Designing a minibinder against an MPN domain protein from Sphingobium phenoxybenzoativorans

This site on the MPN domain-containing protein of Sphingobium phenoxybenzoativorans mixes leucine, valine and methionine side chains on helices with charged groups and exposed backbone. A binder has to cover the nonpolar surface without stranding polar atoms away from water. All structures and binding outcomes here come from computation, not experiment.

Target sequence: MRSDEALPTLAPAATDNEQALVIFIDEACSPVHLLPLRGHPGHVALPMRTIVEEALVRQCRFLLLYHGHGAGDPSPSPDDILTTRLLCRLLKPLHIRLADHVIYAGKRRFSFRQSGLL

Starting binder, 94 residues: SKEEIKEDIKIRLQAFKSVFKNKKKEFRNMENPTADDVRRLKAKGGKKLLLFLKKVKKLYKKIGNKKGVKKVKKKIKKYKKFQKKLRKRIKELE

Here is the predicted structure of the unmutated complex.
Amino acid sequence: MRSDEALPTLAPAATDNEQALVIFIDEACSPVHLLPLRGHPGHVALPMRTIVEEALVRQCRFLLLYHGHGAGDPSPSPDDILTTRLLCRLLKPLHIRLADHVIYAGKRRFSFRQSGLL
Amino acid sequence: SKEEIKEDIKIRLQAFKSVFKNKKKEFRNMENPTADDVRRLKAKGGKKLLLFLKKVKKLYKKIGNKKGVKKVKKKIKKYKKFQKKLRKRIKELE
Repeated sequence: MRSDEALPTLAPAATDNEQALVIFIDEACSPVHLLPLRGHPGHVALPMRTIVEEALVRQCRFLLLYHGHGAGDPSPSPDDILTTRLLCRLLKPLHIRLADHVIYAGKRRFSFRQSGLL
Repeated sequence: SKEEIKEDIKIRLQAFKSVFKNKKKEFRNMENPTADDVRRLKAKGGKKLLLFLKKVKKLYKKIGNKKGVKKVKKKIKKYKKFQKKLRKRIKELE
């Protein structure tokens, strides 16, 4: 049985306030591409075009999104929620599922999936 | 909202254009390809690009943009023609 241990378990190492990582996962639950993203504090503009371009050309079935808030509250901002919903809409016709969007702040985390936002 | 639909259209068309341009460039630059090389190129985007364009067509219809519908129909025809060209090339190499 495959386990989630085959997926990268680390958020991107950060020298900046906010970072993100998109993990592209195939049907066998193996990561096929990692897209590290440098965040800007309070800026929720994920590079949707780049994410979608990679999703179009790779054989992936799932995406996993990690997003750091630096110090503070891991709760999603309104822009985080809107951006995540847009990403799900863009992926839907491709039959690619956003498995989760996890926001972390230090040792605390927020899961969109566990919170019912996905 | 109408703004969300326009943003959706924009992103899908930009992604389609980028991927299709790269596929055409890669095909032009192939030297002595095997059938598998062309098969892998054909699979890049594959049916996903058609699904994007069909979605864009639906979205243009929803916001009443008749010029957009006409333009995306042309893109669908061009992409299908290119994919047929790759399929023909694969058969020649088999």

The binder's first helix lies along target M48, R49, V52, E53 and L90, while its third helix and the preceding loop meet target L56 and L94. Every edit is made to the binder, on the current lead, which is at first the starting sequence.

The first design makes I11F, replacing an isoleucine that rests against target M48 and L90. This edit is predicted to hinder binding severely. No reliable bound arrangement emerges, and a rigid aromatic ring may be too bulky for the space between those side chains.

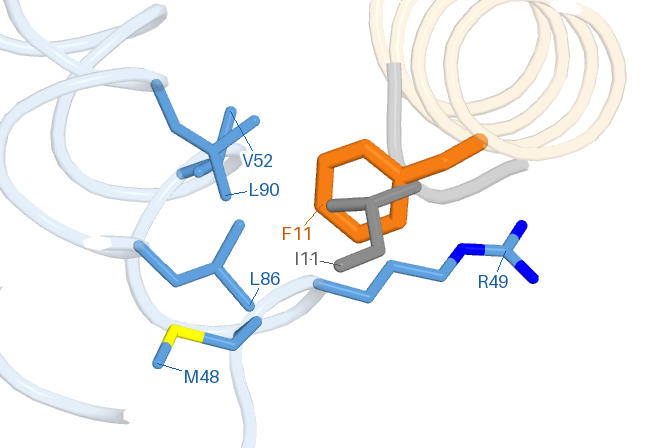
I11F among target M48, R49, V52, L86 and L90, with the old side chain in gray, the new one in orange and target residues in blue. Each close-up shows one of several predicted models, with close polar atoms joined by dashes; a bond that most other predictions lack is treated as absent in the text.

The next design pairs D8N with V19L. Binder D8 only grazes target L90, whereas V19 sits against target E53, L56 and V57. With both introduced, the predicted verdict is a large impairment. The model cannot place the binder with confidence. The longer leucine may crowd a close fit, but neither edit is tested alone.

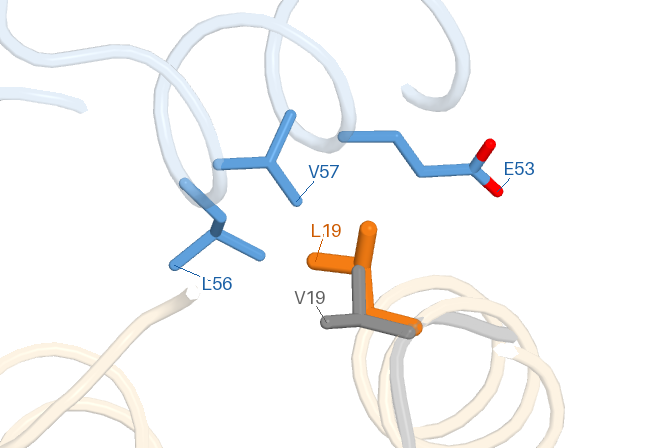
V19L laid onto the earlier design's pose, beside target E53, L56 and V57.

R28K exchanges one positive side chain for another at a first-helix position with no lasting target contact. Predicted binding afterward is essentially unchanged. The lysine also stays clear of the target, which probably explains the indifference, and the edit is not kept.

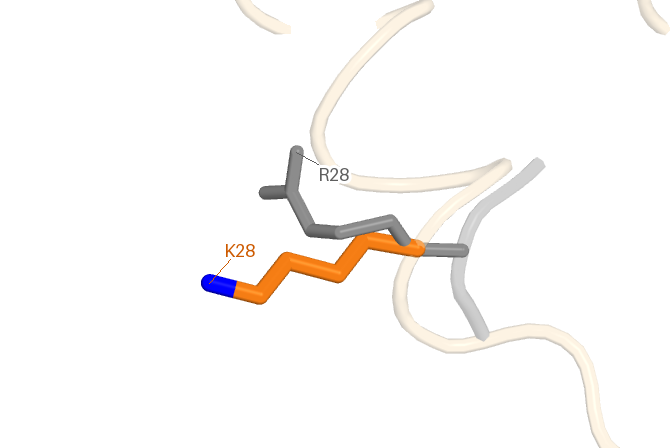
R28K, with no target residue close enough to be drawn.

E7M and A15H come together. Binder E7 brushes target L86, and the methyl group of A15 rests on target V52. This variant is predicted to be a much weaker binder than the current lead. Its placement is uncertain. Histidine plausibly needs more room than alanine leaves, although the methionine could contribute.

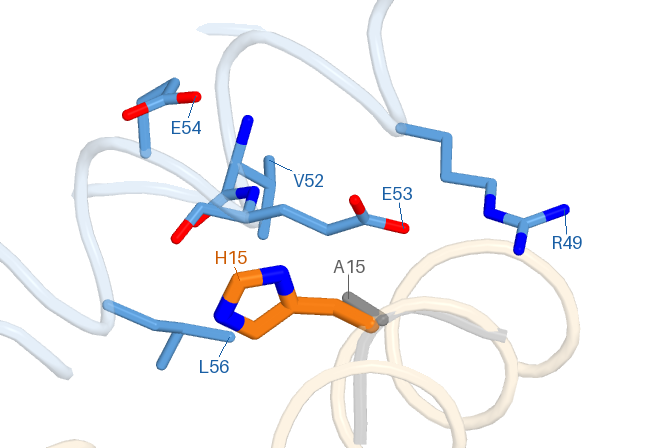
A15H laid onto the earlier design's pose, near target R49, V52, E53 and L56.

D8E lengthens the acidic side chain at the edge of target L90. The variant is expected to associate less readily than the current lead. There is no dependable pose to explain why, though carrying a charge closer to a nonpolar leucine could be costly.

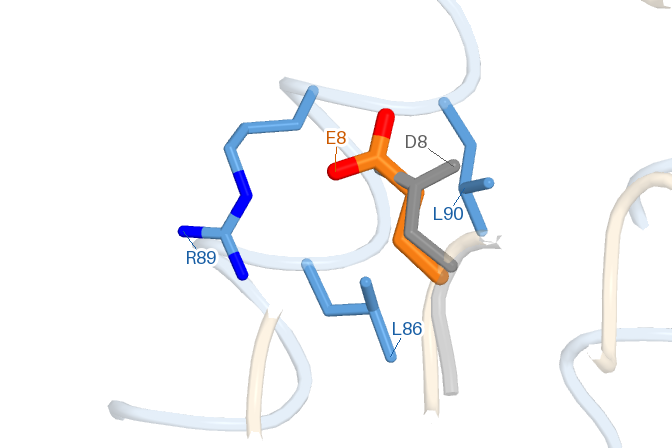
D8E near target L86, R89 and L90.

D8Q changes the same lightly touching aspartate, together with S18N, where the serine hydrogen bonds to target E53 and lies against it. Predicted affinity increases greatly, and this design becomes the current lead with both edits. Q8 now packs against target L90, and N18 keeps both interactions with target E53. The gain comes despite lost hydrogen bonds from binder R12 and G45 to the backbone of target L90 and L56, respectively. A neutral amide may suit the leucine's surroundings better than an acid does, but the credit cannot be divided between the edits.

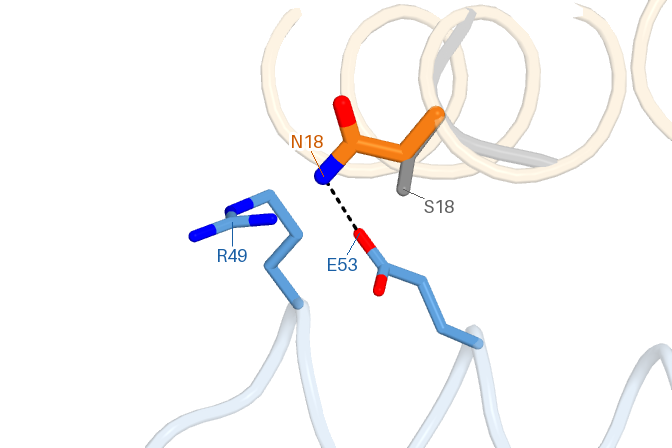
S18N beside target R49 and E53.

Q14R replaces a glutamine lying against target R49. For this binder, the edit is predicted to be about binding-neutral, and it is not kept. The arginine also lies against target R49, the backbone bond from binder G45 to target L56 returns, and binder A15 loses touch with target V52. Position 14 may be exposed enough for water to soften the repulsion between like charges.

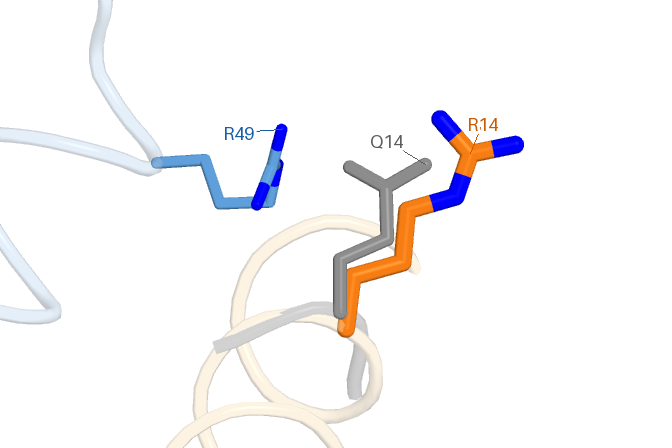
Q14R next to target R49.

E4N and N18Q alter two polar contacts. In the current lead, binder E4 forms a salt bridge with target R89, and N18 hydrogen bonds to target E53. Introducing the pair brings a large predicted impairment. No trustworthy complex results. Asparagine cannot supply the charge for the salt bridge, and glutamine may overreach at position 18, so either could be responsible.

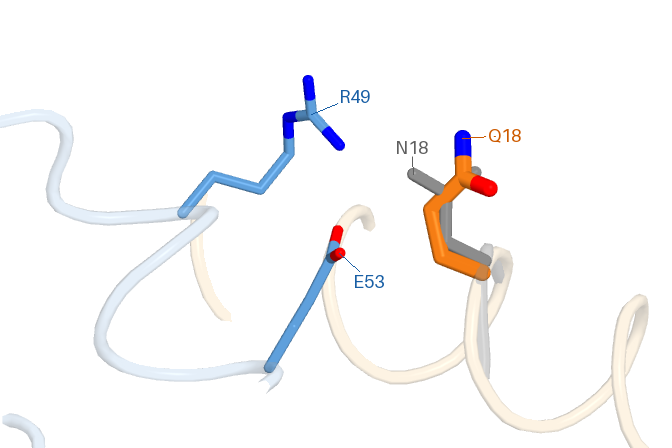
N18Q laid onto the earlier design's pose, beside target R49 and E53.

E4M with N18V puts nonpolar side chains at those same positions, facing target R89 and E53. Predicted binding is sharply reduced. The pose is again unresolved. Neither new side chain can pair with a charged group, which suggests that at least one of these polar contacts matters.

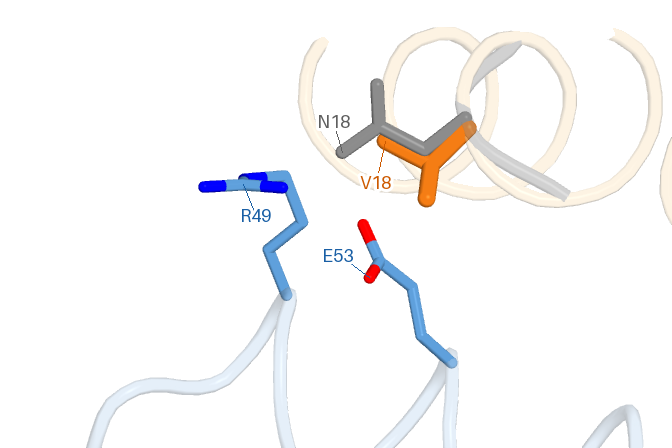
N18V laid onto the earlier design's pose, beside target R49 and E53.

K55Q removes a charge from the third helix, where the lysine leans on target P93. This variant is no different from the current lead in predicted binding, or nearly so, and K55 stays. Glutamine keeps the proline contact, and the bond between binder G45 and target L56 reappears. The contact probably depends on the side chain's carbon atoms more than its charge.

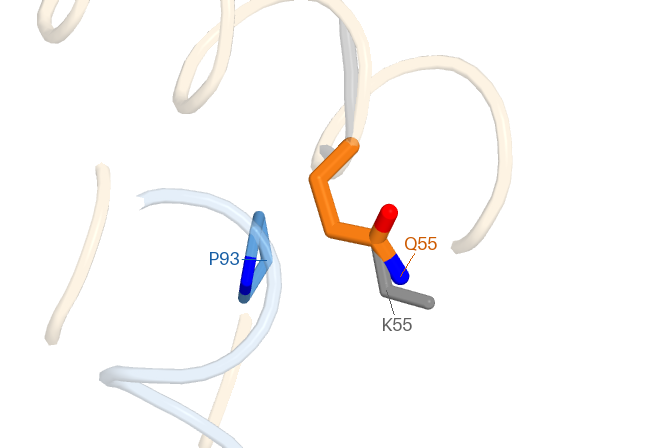
K55Q against target P93.

E7Q is combined with F52L. Binder E7 skims target L86, while F52 covers target V52, L56 and L94. The variant is expected to associate more readily, and both edits pass into the current lead. Q7 remains peripheral, and binder L52 touches target L56 and L94 but not V52. Binder R12, G45 and K48 gain hydrogen bonds to the backbone of target L90, L56 and C60, respectively, although binder Q8 loosens from target L90 and K48 from target L94. The smaller leucine may let the binder settle closer, but its effect is not separated from that of E7Q.

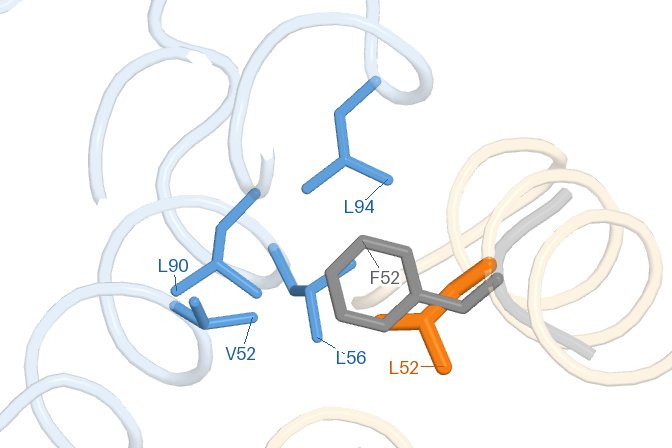
F52L among target V52, L56, L90 and L94.

Q8I and K48F follow. Binder Q8 now only fringes target L86, R89 and L90, whereas K48 rests on target L56 and hydrogen bonds to the backbone of target A55 and C60. Predicted affinity falls far below that of the current lead. The model finds no convincing placement. Phenylalanine cannot donate the lysine's hydrogen bonds, a likely cost, though Q8I may add to it.

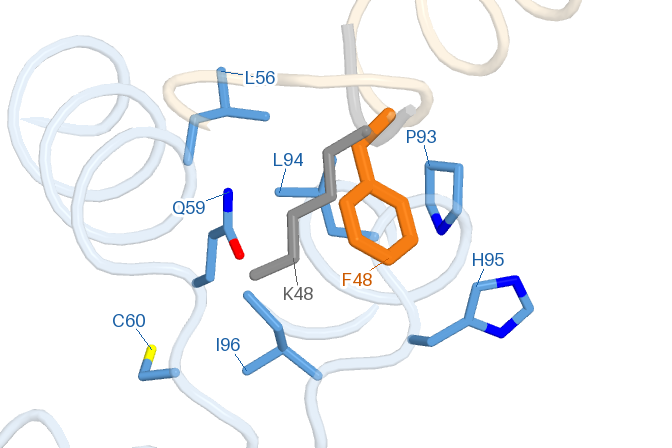
K48F near target L56, C60, L94 and I96.

I11M is paired with A43N. Binder I11 contacts target M48, R49 and L90, and A43, in the second helix, just reaches target Q59. Together the edits are predicted to hinder binding greatly. M11 keeps target R49 and L90 but loses M48. Position 43 gains a backbone hydrogen bond with target Q59, and binder K48 and L51 pick up target I96 and L94, respectively. However, binder R12 loses its bond to target R89, A15 leaves target V52, and binder L52 leaves target L56. Isoleucine's compact shape may be needed to seat the first helix, though A43N could also disturb the fit.

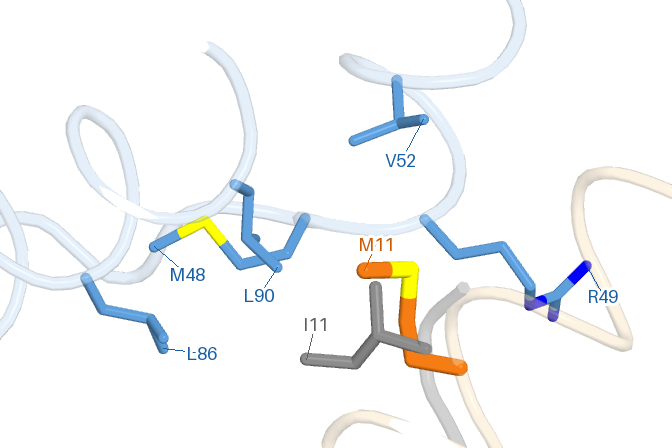
I11M among target M48, R49, V52, L86 and L90.

R12L replaces an arginine that lies on target L90 and hydrogen bonds to the backbone of target R89 and L90. With this edit, the predicted verdict is improvement, and the design becomes the current lead. Leucine gives up those bonds but stays against target L90. Binder Q8 regains that same leucine and K48 bonds to the backbone of target L94, while binder L49 and L52 lose target L56. Nonpolar cover for target L90, with one less positive charge near target R89, apparently outweighs the lost bonds.

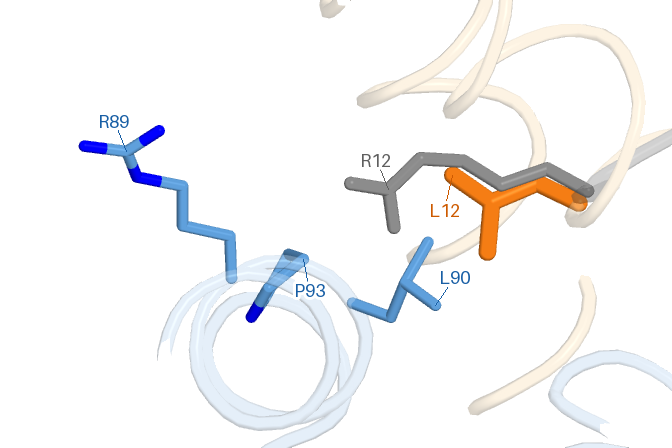
R12L beside target R89, L90 and P93.

A15L comes with K48F. Binder A15 sits on target V52, and K48 now touches target L94 and bonds to the backbone of target C60 and L94. Binding is predicted to be heavily reduced. No settled pose is found. Crowding at position 15 and lost hydrogen bonds at position 48 are both plausible causes, each echoing an earlier design.

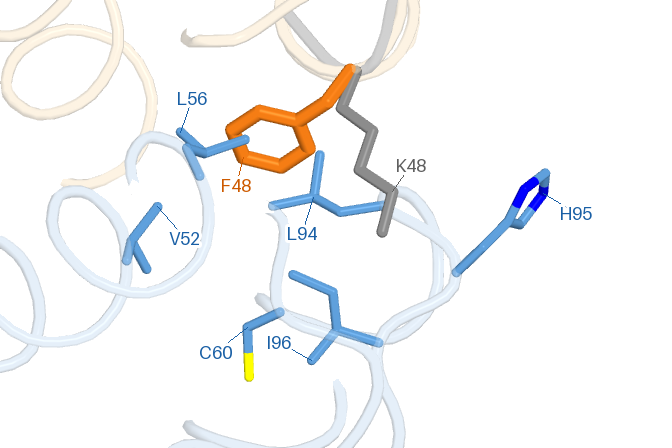
K48F laid onto the earlier design's pose, near target L56, C60, L94 and I96.

A15V and L52I introduce beta-branched side chains where binder A15 meets target V52 and binder L52 meets target L94. This variant is predicted to be a weaker binder than the current lead, and it is set aside. V15 reaches target R49, V52 and E53, I52 keeps target L94, and binder K48 gains target L56. Yet binder I11 loses target R49, and the bonds from binder G45 to target L56 and from K48 to target C60 disappear. Valine may wedge the helices apart, consistent with the other larger residues tried there, but L52I could share the cost.

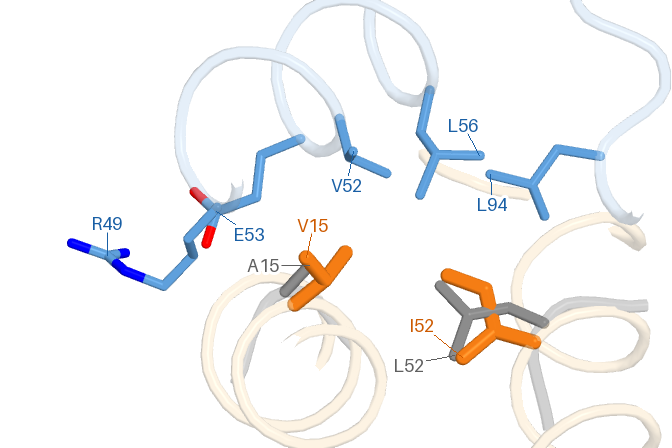
A15V and L52I near target R49, V52, E53, L56 and L94.

The best design overall carries E7Q, D8Q, R12L, S18N and F52L. It is predicted to bind far better than the starting binder, with a confidently modelled interface.

Its sequence: SKEEIKQQIKILLQAFKNVFKNKKKEFRNMENPTADDVRRLKAKGGKKLLLLLKKVKKLYKKIGNKKGVKKVKKKIKKYKKFQKKLRKRIKELE

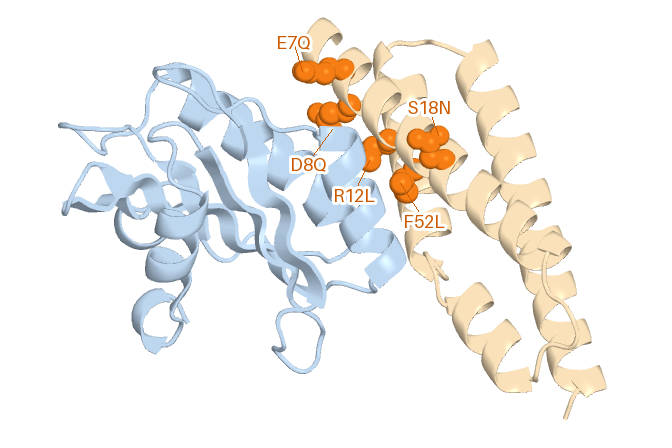
The whole final complex, with the target in pale blue, the binder in pale orange and side chains that differ from the start as orange spheres.

Against this target, the predictions favor compact nonpolar side chains along the binder's first helix: isoleucine at 11 against target M48, R49 and L90, leucine at 12 on target L90, alanine at 15 on target V52, and valine at 19 by target E53 and V57. Leucine at binder position 52 suits target L94. Around this core they favor an acid at binder position 4 for target R89, glutamine at 8 beside target L90, asparagine at 18 for target E53, and lysine at 48 for the backbone of target C60 and L94, with binder G45 bonding to the backbone of target L56. Binder positions 14, 28 and 55 tolerate the polar swaps tried.

The predictions argue against an aromatic ring at binder position 11 and glutamate at 8. On the less direct evidence of paired edits, they also discourage methionine at 11, larger residues at 15 or 19, and giving up the charges at 4 and 48.